# Antibody substitutions against a Solirubrobacterales response regulator

The target is a response regulator transcription factor from a Solirubrobacterales bacterium: MPCEAAHARLDLARVLRSLAQDKAARREERQAAHTLQRLGAARTVLARATGQSGELSARELEVLSLVAKGLSDREIAQRLALSPHTVHRHVSNILVRLGESSRTAAVAHATHQGLL

The starting antibody Fv, numbered sequentially along each chain, is: VH: QVQLKESGPGLVAPSQSLSITCTVSGFSSTQRSDHWVRQPPGKGLEWLGVILPLGNTHYNSALMSRVSISKDNSKSQVFLKMKSLQTDDTAMYYCARVQIRLGRDPKQSMYWGQGTSVTVSS VL: QAVVTQESALTTSPGETVTLTCRSSTGIVDDGALVNWVQEKPDHLFTGLIGGTSNRTPGVPARFSGSLIGDKAALTITGAQTEDEAIYFCALWHRSTFVFGGGTKLTVL

Structure prediction before any mutation:
Amino acid sequence: MPCEAAHARLDLARVLRSLAQDKAARREERQAAHTLQRLGAARTVLARATGQSGELSARELEVLSLVAKGLSDREIAQRLALSPHTVHRHVSNILVRLGESSRTAAVAHATHQGLL
Amino acid sequence: QVQLKESGPGLVAPSQSLSITCTVSGFSSTQRSDHWVRQPPGKGLEWLGVILPLGNTHYNSALMSRVSISKDNSKSQVFLKMKSLQTDDTAMYYCARVQIRLGRDPKQSMYWGQGTSVTVSS
Amino acid sequence: QAVVTQESALTTSPGETVTLTCRSSTGIVDDGALVNWVQEKPDHLFTGLIGGTSNRTPGVPARFSGSLIGDKAALTITGAQTEDEAIYFCALWHRSTFVFGGGTKLTVL
Repeated sequence: MPCEAAHARLDLARVLRSLAQDKAARREERQAAHTLQRLGAARTVLARATGQSGELSARELEVLSLVAKGLSDREIAQRLALSPHTVHRHVSNILVRLGESSRTAAVAHATHQGLL
Repeated sequence: QVQLKESGPGLVAPSQSLSITCTVSGFSSTQRSDHWVRQPPGKGLEWLGVILPLGNTHYNSALMSRVSISKDNSKSQVFLKMKSLQTDDTAMYYCARVQIRLGRDPKQSMYWGQGTSVTVSS
Repeated sequence: QAVVTQESALTTSPGETVTLTCRSSTGIVDDGALVNWVQEKPDHLFTGLIGGTSNRTPGVPARFSGSLIGDKAALTITGAQTEDEAIYFCALWHRSTFVFGGGTKLTVL
């Protein structure tokens, strides 16, 4: 299973870094990134593997606020003059950055932190 | 590192309006909320309201008919407007910024201005 | 509207550990309350100490810590110093508003 193999490579990279083998770790990370990119999941998984989290872009915060108002991805796309595919990508990136599994949970997360 | 400074009129006649400007300097992320708080002489703190990053506002329900908060991000300024002032609106007025980091380990830090004195007197 | 209750005054001595508490009339104080602790020193100098229950603002001495104890929020000063004599406010986030407690005057003798 290519996705599971890519995640295993990222686990190996963490071990290699703990052993101060940074070149070997970077090699495993590149192989995992290449595989995940082909599977259409690379940006989300790679962001988690590299430790990126916690700060939404201005556009992502704007998208999330419209999700909170109950707009669908199509309605958000029309409102922001974006493609629905681009909005879906923003929503997916928001979920990864917040560590949440649904649009509702992402809205709740930002609302509970006093941003919405 | 973040610094806030309030600038206001000092003295206001009863029934008049108040405008206070908060100027923010230093590095700050876009994930923030800006608050107004006041302290009447010899009393505790009273929260007035907040403006969120995208401009939504929430106000103290006891004051919401008289309070308006706005901002100009290009000038790094936050504004408090209050109408129909009376002597019991005499207080120190503060702006405060809450900087927020989202994610699995969310974090917040609140930074305060030095305050500006407002006296309502004829 | 929620009422936030703090001890009106506490006395401690240099080197002692003291804990200030913050209770809500609406129920248990949890992480969703976004508890903030703020110190007031003369002349109206306000400093944010703790945000989001336990996050110490950069530059705040390590002797200040925030936590949840039972159904309340707590600010603990481990090894109090004479300069910690001040008024301490908590603020709780409730329904998109902050509500401040009445403040605790801490005396260090």

All structures and binding outcomes here are computed predictions, not measurements.

## The heavy loops around target G54, L56 and L115

Round 1 introduces heavy Q31->N + light D31->T, and versus the starting design the pair is predicted to bind better. Heavy Q31 hydrogen-bonds to the backbone of target G54 and L56 and rests against E55 and L115. The shorter asparagine gives up the bond to target G54, keeps the rest and adds packing on L56, while heavy S29 settles against target E55. Light position 31 makes no lasting contact in either form, so the closer heavy-chain fit is the likelier cause. Both substitutions are carried forward.

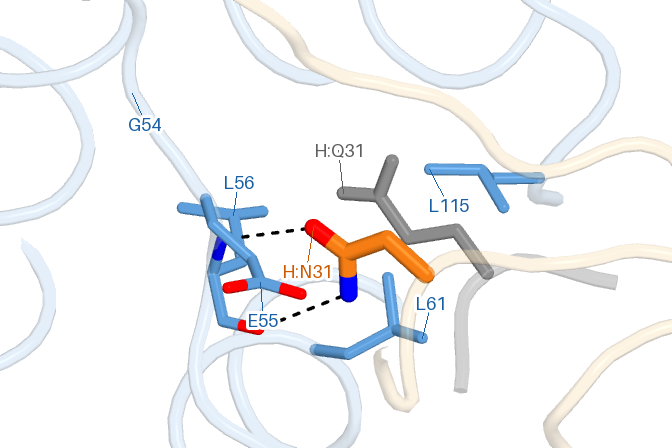
Heavy Q31->N beside target G54, E55, L56 and L115, with the old side chain gray, the new one orange and the target's residues blue. These views use one predicted model apiece and draw its polar contacts as dashes; the text counts only contacts that most of the models share.

In round 2, under heavy N31->Y + heavy L102->I, predicted affinity falls sharply. Heavy L102 normally lies against target L56, L98, H109, Q113 and L115, with a main-chain hydrogen bond to G54. The variant cannot be placed reliably, so crowding by the ring or the β-branched isoleucine remains conjecture.

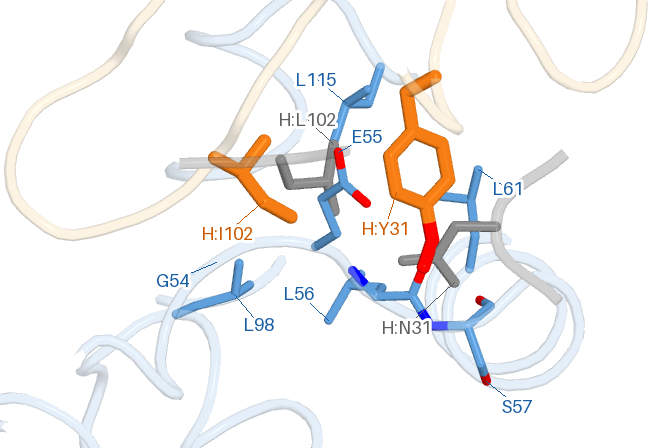
Heavy N31->Y + heavy L102->I near target G54, L56, L98 and L115.

Relative to the best design so far, heavy L52->Y + heavy G103->Q in round 3 makes the modelled interaction much weaker. The tyrosine extends the leucine's contact with target L116 to G114 and L115, but the binder shifts. The backbone bond of heavy residue 103 moves from target H109 to Q113, and heavy L102 leaves target H109. Glycine may permit a loop shape that glutamine disfavors, although the tyrosine could also drive the shift.

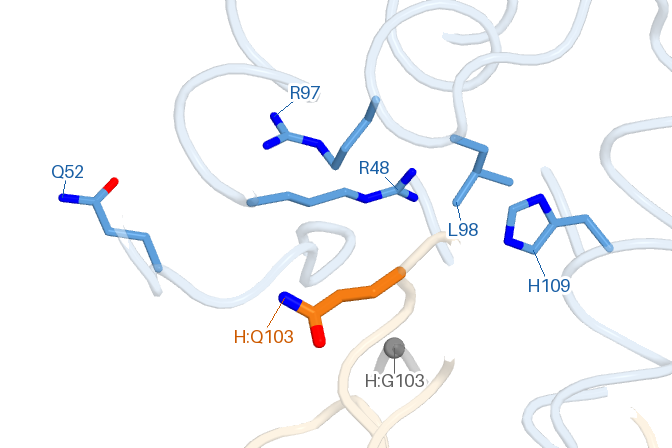
Heavy G103->Q with target R97, L98 and H109.

Round 4 tries heavy S29->R + heavy L102->G, which is predicted to bind worse than the best design so far. The arginine replaces serine's hydrogen bond to target E55 with a salt bridge. Glycine, however, only grazes the target where leucine packed extensively, the binder shifts, and heavy Q108 loses its bond to the backbone of target Q113. The lost hydrophobic burial probably outweighs the new charge pair.

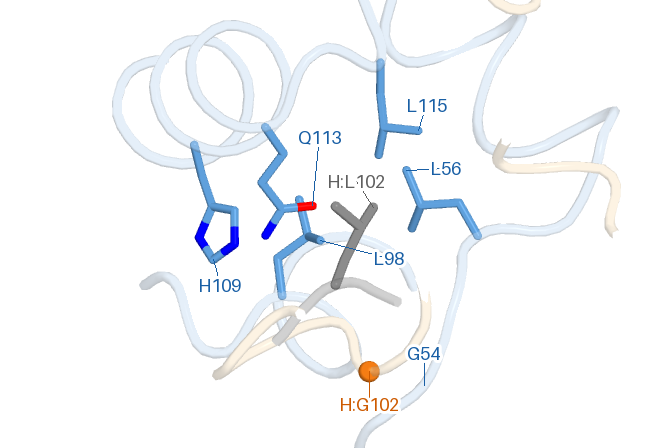
Heavy L102->G among target L56, L98, H109 and L115.

Under heavy N31->I + heavy L102->T in round 5, computed affinity moves downward. Isoleucine has no polar side chain to keep asparagine's bond to the backbone of target L56. In a shifted pose, threonine bonds to that backbone and touches target L56 and L115, but misses L98, H109 and Q113. A small polar residue seems a poor substitute for leucine's reach.

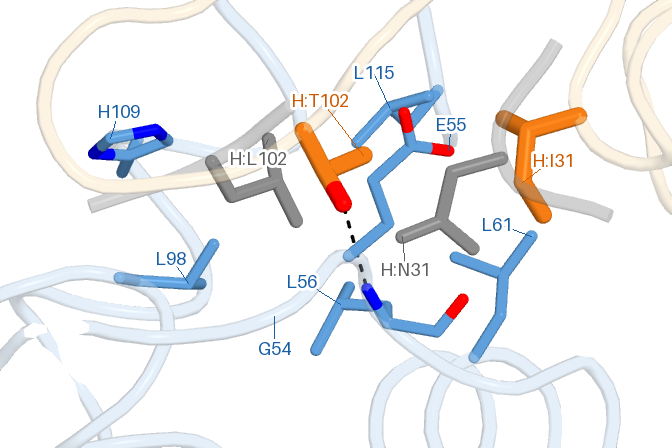
Heavy N31->I + heavy L102->T with target L56, L98 and L115.

## The rim and the surroundings of target Q113

In round 6, heavy R32->N + light L34->Y makes the predicted interaction weaker than that of the best design so far. Heavy residue 32 only brushes target L115 either way. The tyrosine spreads from leucine's contact on target Q113 to H112, whose backbone gains a bond from light W93. Heavy Q108 meanwhile loses its bond to target Q113, and heavy S29 its packing on target E55, apparently an unfavorable trade.

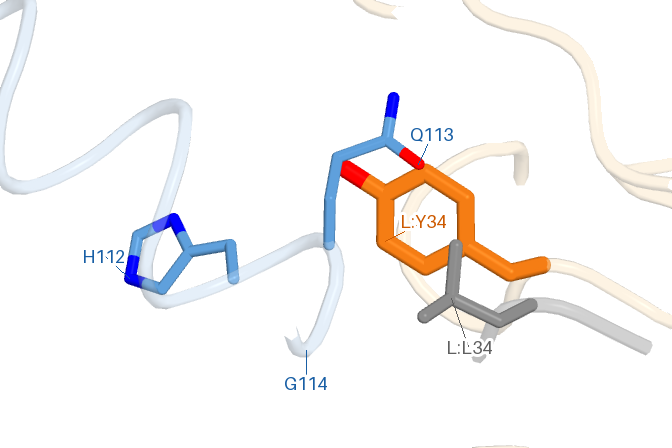
Light L34->Y beside target H112, Q113 and G114.

Versus the best design so far, heavy L52->G + heavy R104->D in round 7 is expected to bind far worse. Heavy R104 lies against target R48 despite their like charges, yet aspartate, which might attract that residue, finds no stable partner. Glycine removes most of the packing on target L116, and the binder adopts a different pose, so the two effects cannot be separated.

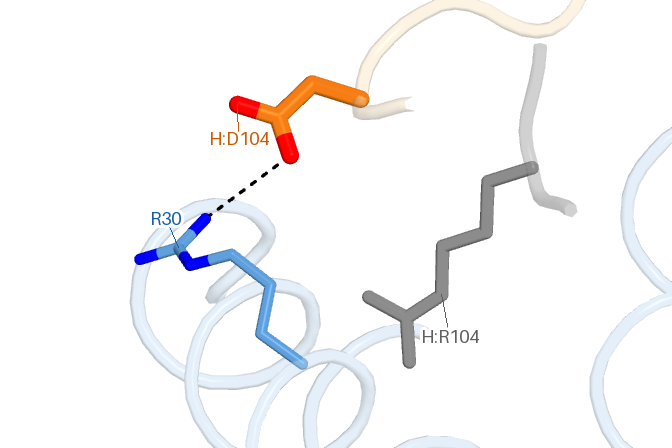
Heavy R104->D with target R30, the earlier binder superposed on the new pose.

In round 8, under heavy S29->Y + heavy R104->D, modelled affinity declines. Tyrosine keeps serine's packing on target E55 without its hydrogen bond, although the backbone of heavy T30 supplies another. The aspartate leaves target R48 and merely skims L98. Reversing this charge thus yields no salt bridge in either pairing.

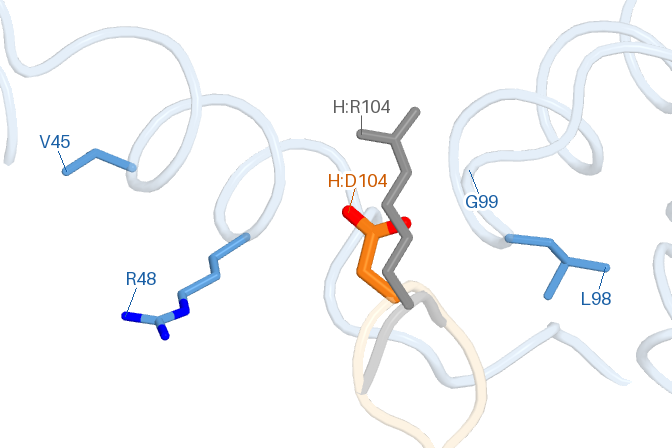
Heavy R104->D near target V45, R48 and L98.

Relative to the best design so far, heavy I100->Y + heavy Q108->S in round 9 makes the predicted interaction much weaker. Tyrosine retains isoleucine's contact with target L115 but not with Q113, and serine appears too short to reproduce glutamine's bond to the backbone of target Q113. Both changes loosen the hold on the same residue, which plausibly explains the loss.

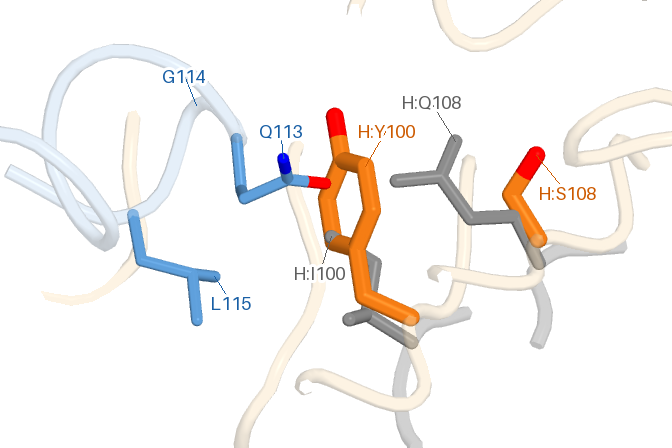
Heavy I100->Y + heavy Q108->S at target Q113, G114 and L115, the earlier binder superposed on the new pose.

## The hydrophobic patch and target H109

Round 10 tests heavy S33->Q + heavy L102->R, computed to bind worse than the best design so far. Serine scarcely reaches target G114, whereas glutamine bonds to the backbone of target Q113, though heavy Q108 loses its own bond there. Arginine gives up leucine's packing and main-chain bond, only grazing target S53 and Q113. A charged group is probably ill suited to this leucine-rich patch.

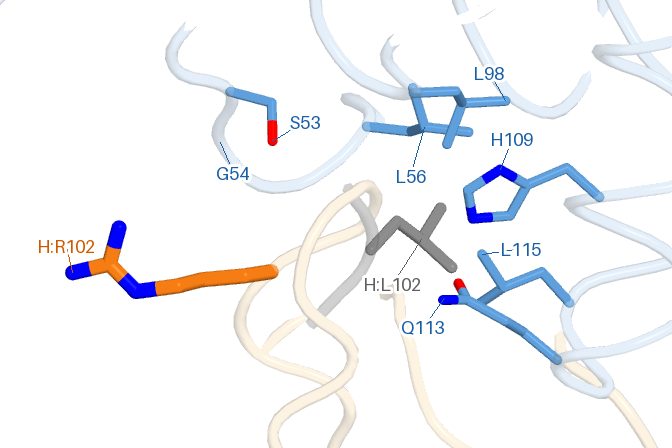
Heavy L102->R with target S53, L56, L98 and L115.

Under heavy S33->F + heavy P53->F in round 11, predicted affinity drops steeply. Heavy F33 makes fuller contact with target G114 than serine does, while heavy F53 keeps target L61 but exchanges L115 for A58. Heavy L102 also loses target H109. The rings may be too bulky, or the loop may depend on proline's rigidity.

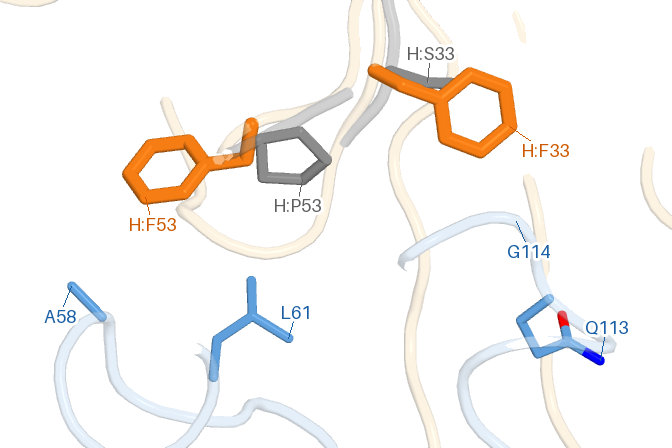
Heavy S33->F + heavy P53->F near target A58, L61 and G114, the earlier binder superposed on the new pose.

In round 12, heavy N31->Q + heavy G103->Y makes the modelled interaction far weaker than that of the best design so far. Glutamine resumes its original contacts, regaining the bond to target G54 but losing packing on L56. Tyrosine leans on target G54, and its backbone bonds to Q113 instead of H109. The same switch occurs in round 3, suggesting that glycine helps position this loop.

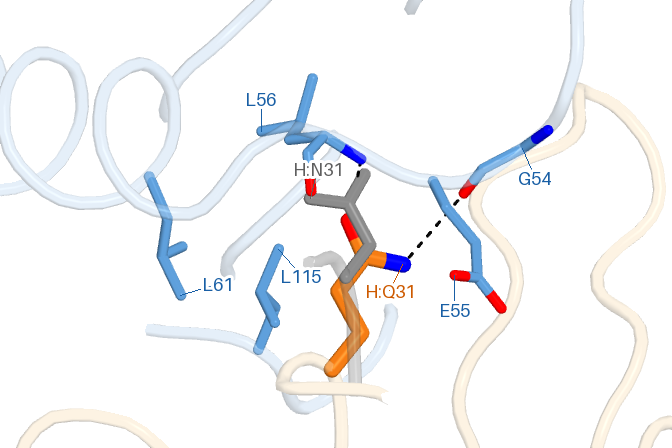
Heavy N31->Q beside target G54, E55, L56 and L115.

Versus the best design so far, heavy R104->I + heavy P106->L in round 13 is predicted to bind much worse. Heavy residue 104 moves from target R48 to H7, while leucine preserves proline's contact with target Q113. Heavy L102 and G103 both lose target H109, so the cost may lie in a rearranged loop.

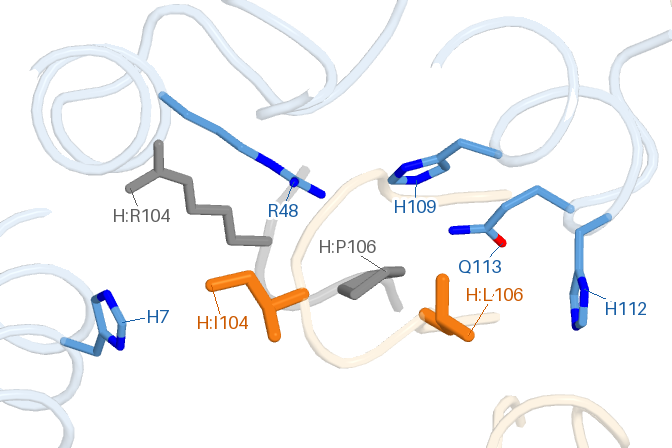
Heavy R104->I + heavy P106->L with target H7, R48, H109 and Q113, the earlier binder superposed on the new pose.

## The flanks at target E55 and G114

In round 14, under heavy S29->R + light G32->R, predicted affinity moves upward. Heavy R29 relinquishes serine's bond to target E55 and, unlike in round 4, forms no salt bridge. Instead, heavy T30 packs against target E55 and bonds to it through both backbone and side chain. Light residue 32 has no persistent contact before or after. The gain may therefore be indirect, arising through the threonine. Both substitutions are kept.

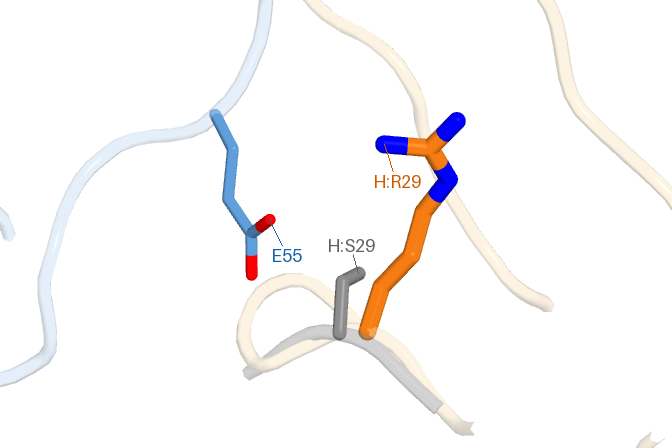
Heavy S29->R beside target E55, the earlier binder superposed on the new pose.

Relative to this new best design, heavy S33->T + heavy I100->V in round 15 makes the computed interaction stronger. Threonine adds a faint contact with target L115 to serine's with G114. Isoleucine at this stage packs only against target L115, whereas valine also meets Q113. Adding one carbon and removing another may refine the fit, though neither change is tested alone. Both are retained.

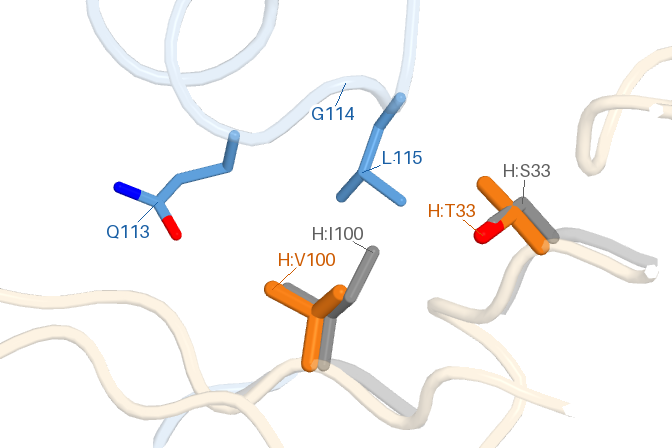
Heavy S33->T + heavy I100->V at target Q113, G114 and L115.

## The interface as a whole

The best design overall combines rounds 1, 14 and 15 and is predicted to bind far better than the start: VH: QVQLKESGPGLVAPSQSLSITCTVSGFSRTNRTDHWVRQPPGKGLEWLGVILPLGNTHYNSALMSRVSISKDNSKSQVFLKMKSLQTDDTAMYYCARVQVRLGRDPKQSMYWGQGTSVTVSS VL: QAVVTQESALTTSPGETVTLTCRSSTGIVDTRALVNWVQEKPDHLFTGLIGGTSNRTPGVPARFSGSLIGDKAALTITGAQTEDEAIYFCALWHRSTFVFGGGTKLTVL

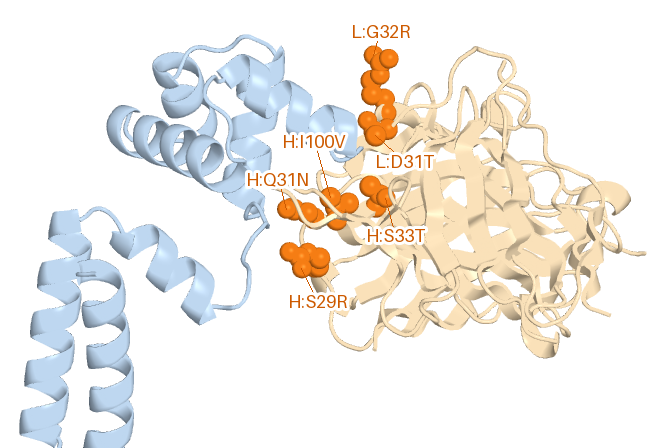
The final complex, with the target pale blue, the binder pale orange and side chains that differ from the start as orange spheres.

Because substitutions come in pairs, preferences at single positions are inferences. The predictions favor an aliphatic core, with heavy L102 against target L56, L98 and L115, and compact heavy V100 against target Q113 and L115. Heavy L52, P53 and L54 cover target L116, L115 and L61, while light L34 and W93 meet target Q113 and G114. Around this core they favor well-placed hydrogen bonds: heavy T30 to target E55, the short amide of heavy N31 to the backbone of target L56, the backbone of heavy G103 to target H109, and the longer amide of heavy Q108 to target Q113.

The predictions disfavor every tested pair that replaces heavy L52, L102, G103, R104 or either interface proline, and every pair that introduces an aromatic ring. They favor instead preserving the core and making small changes in side-chain size beside it, with new charges confined to the periphery.